# Fitting a minibinder to an IraD/Gp25-like protein

A tyrosine sits on a short strand near the end of our target, a bacterial IraD/Gp25-like domain-containing protein. It offers a binder both an aromatic ring to lean against and a backbone to hydrogen-bond with. Here we compare variants of a 93-residue minibinder at this site. None has been made or tested in a lab, so all structures and outcomes are computed.

Target sequence: MATQRDFLGIGWKFPLQVNAAGRIAQARHEQRIEEGIYLVLATAKGERPMLPEFGCGIHDLVFEPNNPRTVARAVQAVREGLTRYEPRIDVLDVSASAAPERENLLLIRVSYRIRANNAIGNLVYPFYIREAG

Starting binder: PSDEEIVEEIARRILEEVEKDPLFKDVEVEVKVLFEGGYFKVRSEIKKFKDKNMSLRKKNKVVVRLIKIKYKVLREFGDRAKRGIVLELQILD

Predicted starting complex, target first:
Amino acid sequence: MATQRDFLGIGWKFPLQVNAAGRIAQARHEQRIEEGIYLVLATAKGERPMLPEFGCGIHDLVFEPNNPRTVARAVQAVREGLTRYEPRIDVLDVSASAAPERENLLLIRVSYRIRANNAIGNLVYPFYIREAG
Amino acid sequence: PSDEEIVEEIARRILEEVEKDPLFKDVEVEVKVLFEGGYFKVRSEIKKFKDKNMSLRKKNKVVVRLIKIKYKVLREFGDRAKRGIVLELQILD
Repeated sequence: MATQRDFLGIGWKFPLQVNAAGRIAQARHEQRIEEGIYLVLATAKGERPMLPEFGCGIHDLVFEPNNPRTVARAVQAVREGLTRYEPRIDVLDVSASAAPERENLLLIRVSYRIRANNAIGNLVYPFYIREAG
Repeated sequence: PSDEEIVEEIARRILEEVEKDPLFKDVEVEVKVLFEGGYFKVRSEIKKFKDKNMSLRKKNKVVVRLIKIKYKVLREFGDRAKRGIVLELQILD
């Protein structure tokens, strides 16, 4: 099996070919939603003084060892943050695994549905964490 | 300008923003344009953290900042990209 070093993708697509104003507007909406997801995930709780609950609890785990219990806590923190602070989506799945050959890099995969148009999205959030052991 | 020229300018602008940002002083970043699977792709690679003592929190800040730069630059080009553009992030270190 090929190594997965080359498969960390974060991507948006505008519609191929046949341009319709609706599809351009839809692609922009999807882009805005992805930016909102990353904003929630990248913000530590307490980082915004006027809204200290905003963000994601994953940042409290950065010094925890990368083991199944910590991974479960990370997944739950991501799910909680997005459910609470990204109302434009339904969170369908959150999973996480260590990047191949790099135990200190957790790859968090989020699948979601955009409520406005039922479009399905997927993204990967790479998160550095302490090595197992 | 062609779709290829637009995508290459996006890649150049991303690298320009990275080079200006002191957070990337000790981080080797490469930005590539590819055409794969019918899509132009702008692939940003974190090739190496040059400071071997860089904290986990700082590494996470670098990743987040690169993601934010890519979205910021993509917004500058708005509707000008007529073909789908895929933004990729690769971490090689």

That tyrosine is the target's Tyr128. The binder's second helix runs from it past target Ala42 and Tyr38 to Glu35. A binder loop then passes target Arg28, and the binder's third strand pairs with the target's N-terminal stretch. All edits are in the binder, and each candidate is built on and compared with the best design so far.

## I85V

I85V leaves predicted binding essentially unchanged. The loop isoleucine only grazes target Trp12, Lys13 and Phe14, and valine, one carbon smaller, still brushes the first two. There seems to be little packing to lose, and the starting design stays.

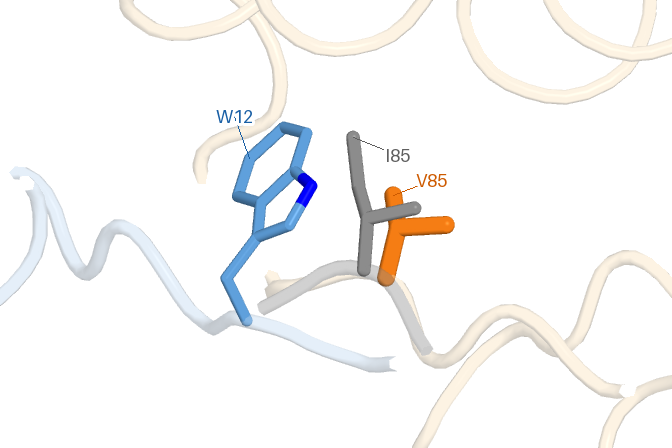
I85V beside target Trp12, with the old side chain gray, the new one orange and target residues blue. Only one of the repeated predictions is pictured each time, with dashes for its possible hydrogen bonds; only those that persist from model to model count as bonds in the text.

## F49W + I67V + R75E

F49W + I67V + R75E scores far below the start and is dropped. Originally, binder Phe49 rests on target Tyr128, Ile67 meets target Ile10 and Tyr38, and Arg75 forms a salt bridge with target Glu35. The candidate cannot be placed reliably on the target. Facing Glu35 with another negative charge is a plausible cause, but either packing change could contribute.

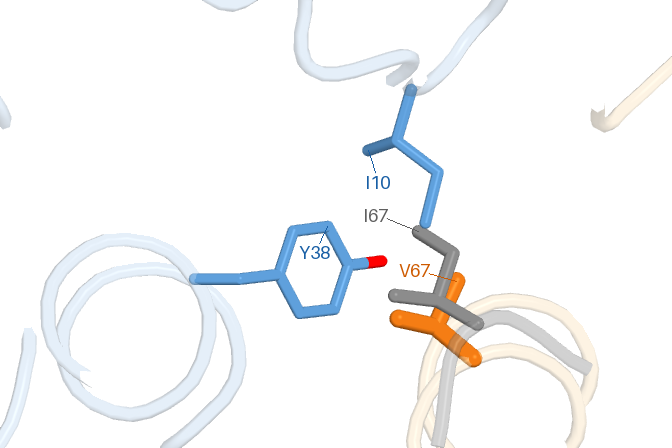
The I67V edit with target Ile10 and Tyr38.

## R83P

R83P is predicted to improve binding and is carried forward. Arginine in this loop only skims target Phe14, whereas proline settles against Ile24, Ala27 and Arg28 on a target helix. Binder Ala81 also gains a backbone hydrogen bond to Arg28. Proline's compact, rigid ring may shape the loop to this surface, apparently outweighing three hydrogen bonds lost from the binder's third strand.

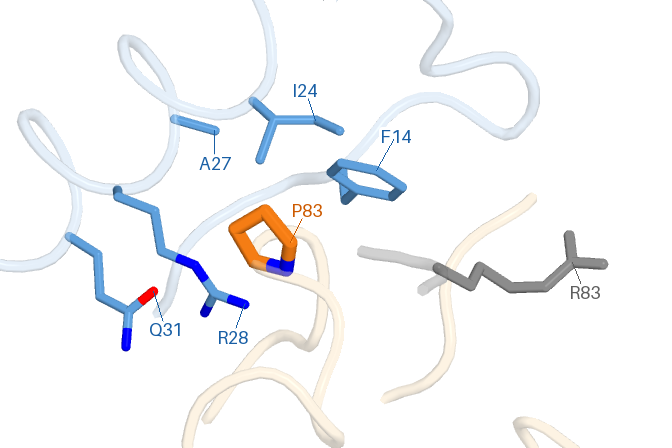
R83P near target Ile24, Ala27 and Arg28, with the old binder laid onto the new pose.

## Q90E

With Q90E, predicted binding stays about the same. The strand glutamine lightly touches target Phe7 and Leu8, while glutamate lies more closely against Phe7. The closer contact brings no clear benefit, and the edit is not kept.

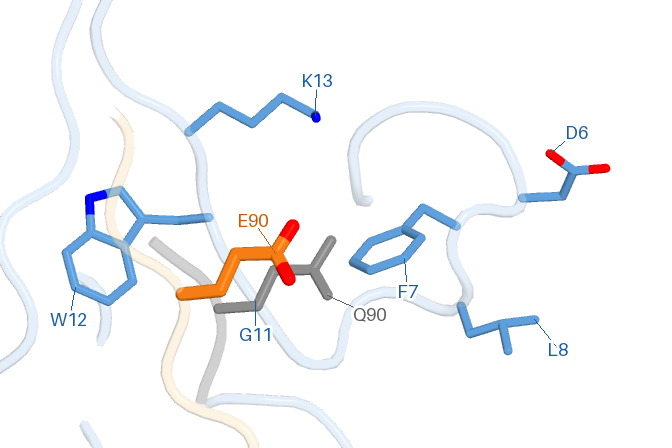
Q90E beside target Phe7 and Leu8.

## R57K + P83W + L92D

R57K + P83W + L92D is expected to reduce affinity and is set aside. Lys57 keeps arginine's contacts with target Val62 and Phe63, and Asp92 turns a glancing contact with target Arg102 into a backbone hydrogen bond. Trp83 trades proline's three partners for target Arg23, and binder Ala81 loses its hydrogen bond. The disturbed loop is a likely culprit, though that edit is not isolated.

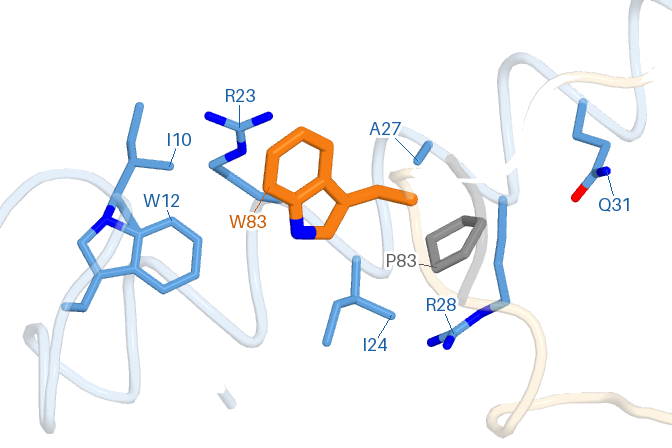
P83W among target Arg23, Ile24, Ala27 and Arg28.

## K58E + Y71A + P83R

Predicted binding is greatly reduced by K58E + Y71A + P83R, so none is kept. The binder shifts, with Arg83 leaving proline's patch and just reaching target Leu16. Ala71 touches target Trp12 in place of tyrosine's partners, Glu35 and Tyr38. Position 58 has no lasting contact either way. Undoing R83P probably explains part of the drop, and losing the aromatic ring may add to it.

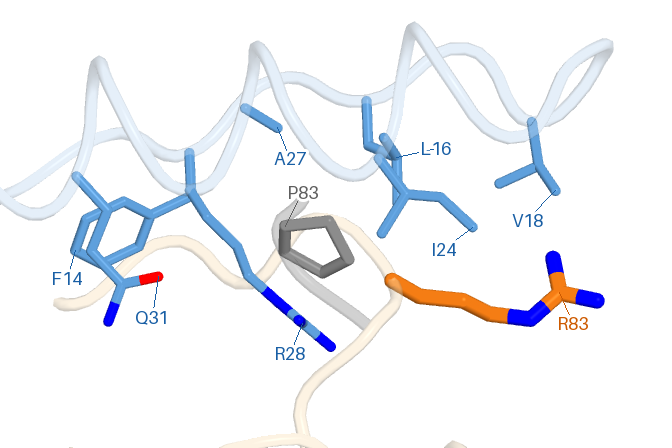
P83R with target Leu16, Ile24, Ala27 and Arg28.

## Y39I + V64G + K82P

Y39I + V64G + K82P scores above the best design so far and replaces it. The edited residues' contacts do not explain why. Ile39 gives up tyrosine's packing with target Lys13 and Phe14, Gly64 loosens valine's contact with target Ala42, and Pro82, like lysine, only grazes target Arg28. The helix may sit differently, since binder Lys68 and Tyr71 now reach target Leu39 and Glu34, respectively. Meanwhile, binder Pro83 loses its packing with Ala27 and Arg28.

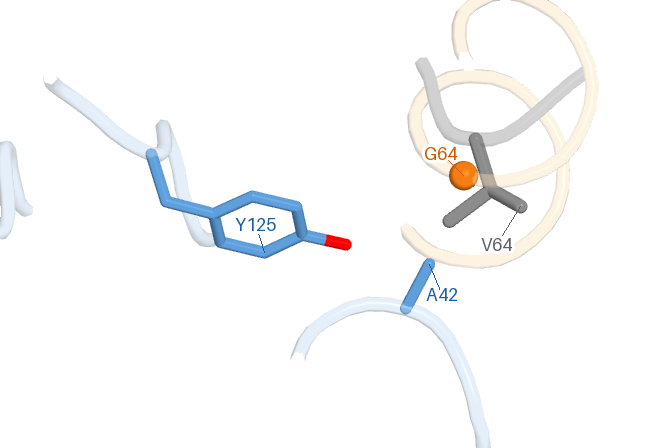
V64G opposite target Ala42 and Tyr125.

## G64A + A81V + V86K

G64A + A81V + V86K is expected to enhance affinity, and all three edits carry forward. Ala64 restores packing against target Ala42, and alanine generally suits a helix better than glycine. Val81 keeps the backbone hydrogen bond to target Arg28. Lys86 exchanges valine's faint contact with target Ile10 for a salt bridge to target Glu34. This candidate cannot tell us which edit matters.

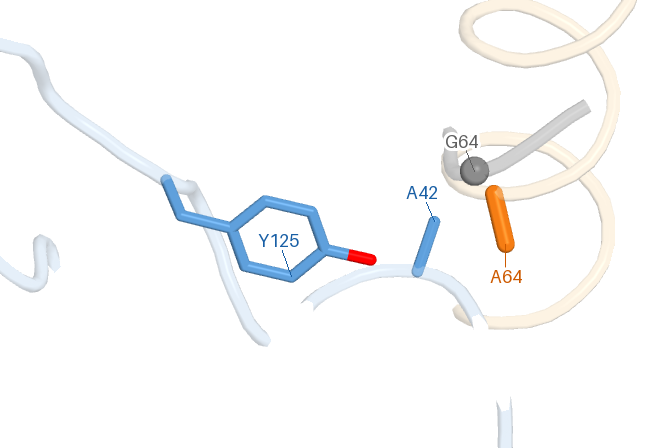
G64A opposite target Ala42 and Tyr125.

## R57T

R57T scores about level with the best design so far and is not adopted. Arginine lies against target Phe63, while the shorter threonine only brushes Val62 and Phe63. This helix contact appears to contribute little.

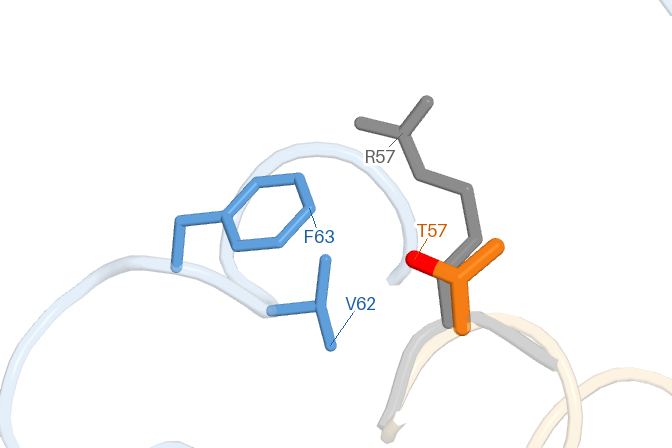
R57T near target Val62 and Phe63.

## D79E

D79E makes no real difference to predicted binding, so Asp79 stays. Both acidic residues make a backbone hydrogen bond to target Arg28, which may be why side-chain length matters little in this loop.

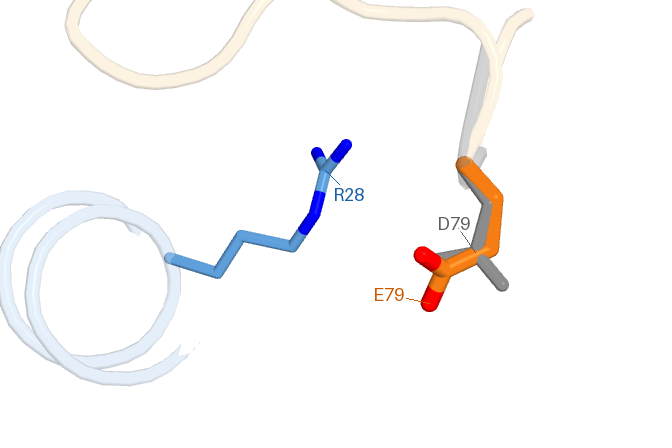
D79E beside target Arg28.

## N60M

N60M is predicted to impair binding severely and is rejected. Binder Asn60 nestles against target Phe127 and Tyr128 and hydrogen-bonds to the Tyr128 backbone. With methionine, no dependable bound arrangement emerges. It is longer and lacks asparagine's amide, which suggests that this spot needs a compact polar partner.

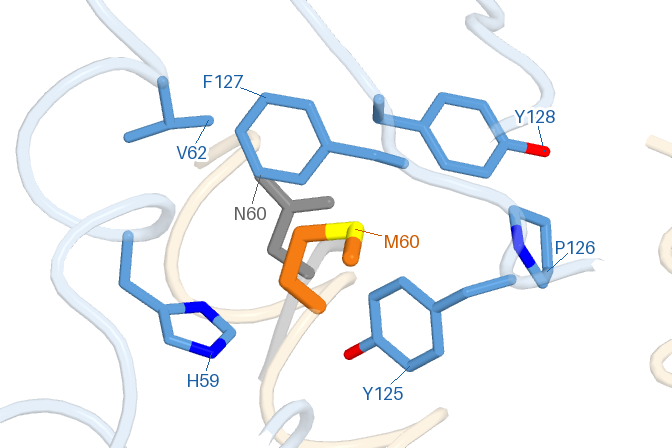
N60M with target Phe127 and Tyr128.

## V63S + I67H + D79Q

V63S + I67H + D79Q scores far below the best design so far and is discarded. Ser63 retains little of valine's packing against target Pro126. His67 still meets target Tyr38 and Tyr125, but with a polar ring in place of isoleucine's hydrocarbon. Gln79 preserves the backbone bond to target Arg28. A less hydrophobic helix face is the likeliest explanation, though the edits are not separated.

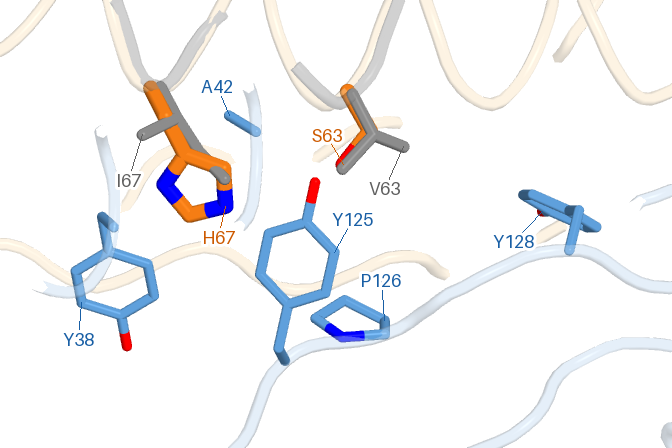
I67H and V63S near target Tyr38, Tyr125 and Pro126.

## L56A

Predicted binding is effectively unchanged by L56A, and leucine stays. It contacts target Tyr128, Ile129 and Arg130, and alanine keeps the first two. Reaching Arg130 seems dispensable.

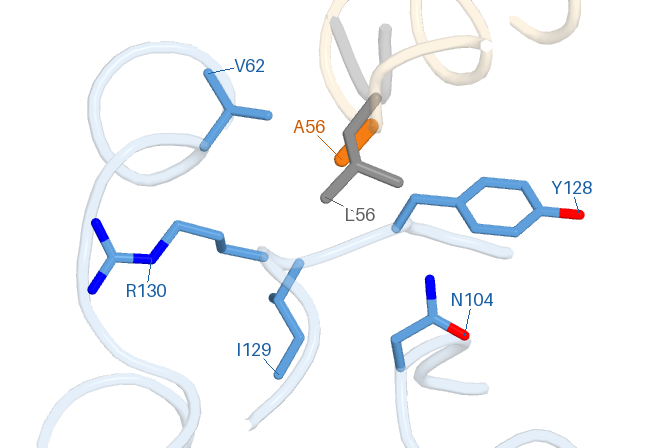
L56A beside target Tyr128, Ile129 and Arg130.

## K86Q

K86Q scores on a par with the best design so far, which keeps its lysine. Glutamine loses the salt bridge to target Glu34 and finds no stable replacement. That bridge is therefore unlikely to explain the gain from G64A + A81V + V86K.

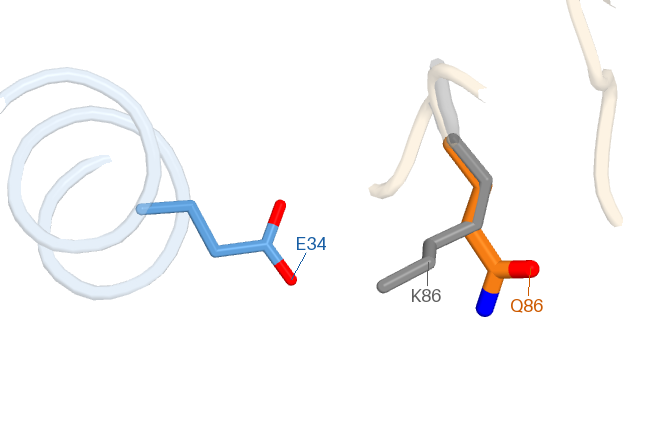
K86Q near target Glu34.

## K59W

K59W reduces predicted binding and is left behind. Both side chains lie against target Tyr128, and binder Leu56 even gains a contact with target Val62, so the contacts offer no clear explanation. A flexible chain may simply fit beside the tyrosine better than a bulky ring.

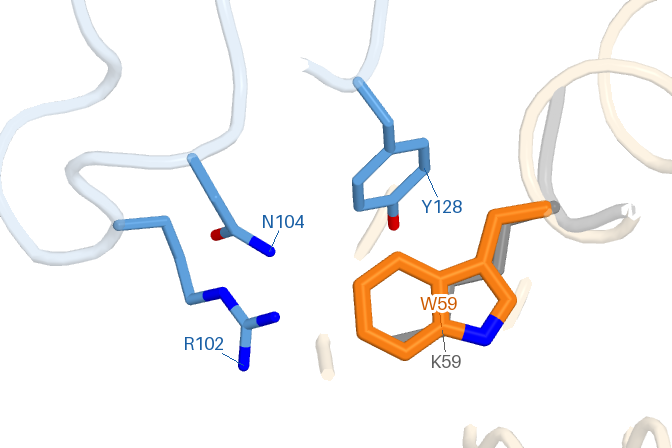
K59W with target Arg102, Asn104 and Tyr128.

## R57A + V81L + L92K

R57A + V81L + L92K leaves expected affinity about where it is, and the edits are not kept. Ala57 loses arginine's packing with target Phe63, echoing R57T. Leu81 retains the backbone bond to target Arg28, and Lys92, like leucine, only skims target Arg102. All three positions look tolerant.

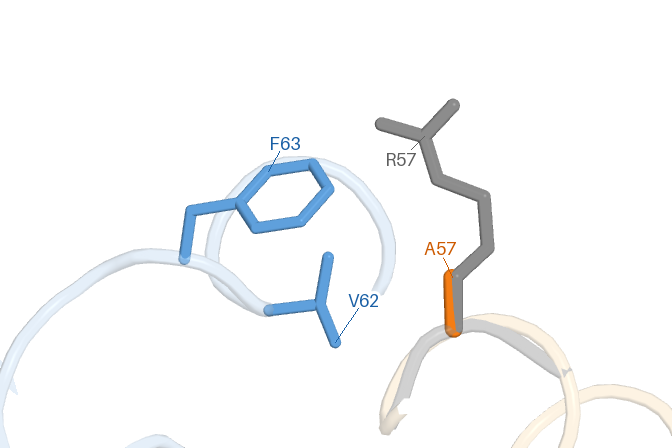
R57A near target Val62 and Phe63.

## N60Y

N60Y is expected to reduce affinity sharply, so asparagine remains. Tyrosine contacts target His59 and Phe127 but loses both the packing and the hydrogen bond with Tyr128. The binder shifts, and its Leu56 parts from target Ile129. As with methionine, a larger side chain seems unable to replace the small amide.

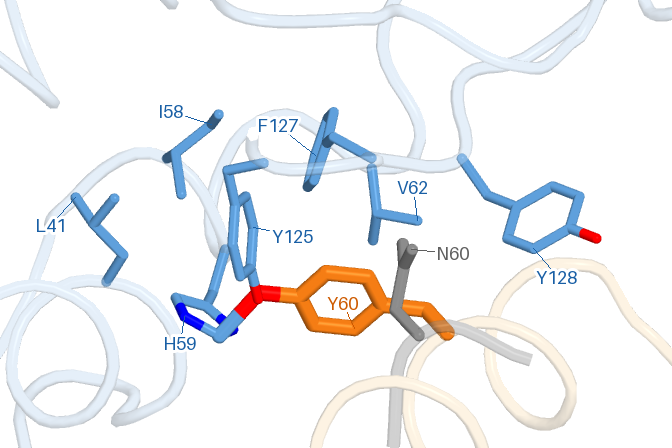
N60Y among target His59, Phe127 and Tyr128.

## The best design overall

The best design carries Y39I + V64A + A81V + K82P + R83P + V86K. It scores far above the start, and its interface is predicted with confidence.

Final sequence: PSDEEIVEEIARRILEEVEKDPLFKDVEVEVKVLFEGGIFKVRSEIKKFKDKNMSLRKKNKVVARLIKIKYKVLREFGDRVPPGIKLELQILD

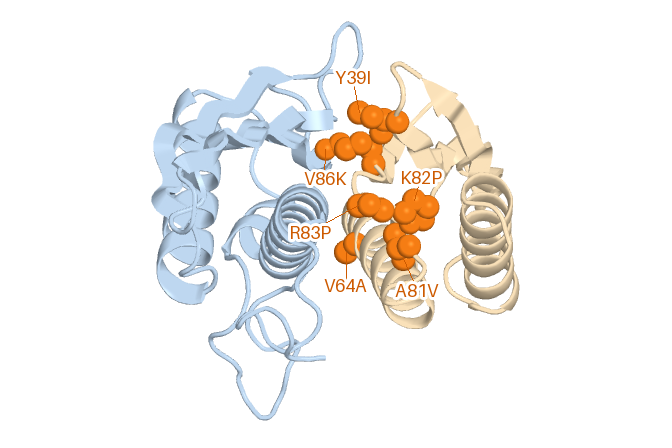
The final complex, with the target pale blue, the binder pale orange and side chains that differ from the start as orange spheres.

## What this target wants from a binder

The predictions most clearly favor asparagine at binder position 60, bonded to the backbone of target Tyr128, and proline at 83, against target Ile24. Beside Tyr128, they prefer lysine to tryptophan at binder position 59.

Evidence from combined edits is less direct. It favors a hydrophobic helix face, with Val63 on target Pro126, Ile67 and Tyr71 on target Tyr38, and a small residue such as Ala64 opposite target Ala42. It also supports keeping Phe49 on target Tyr128 and the positive Arg75 by target Glu35. Binder positions 56, 57, 79, 81, 85, 86, 90 and 92 each tolerate some change.

The predictions argue against bulky residues at 59, 60 and 83 and, more tentatively, against polar residues at 63 and 67 or a negative charge at 75.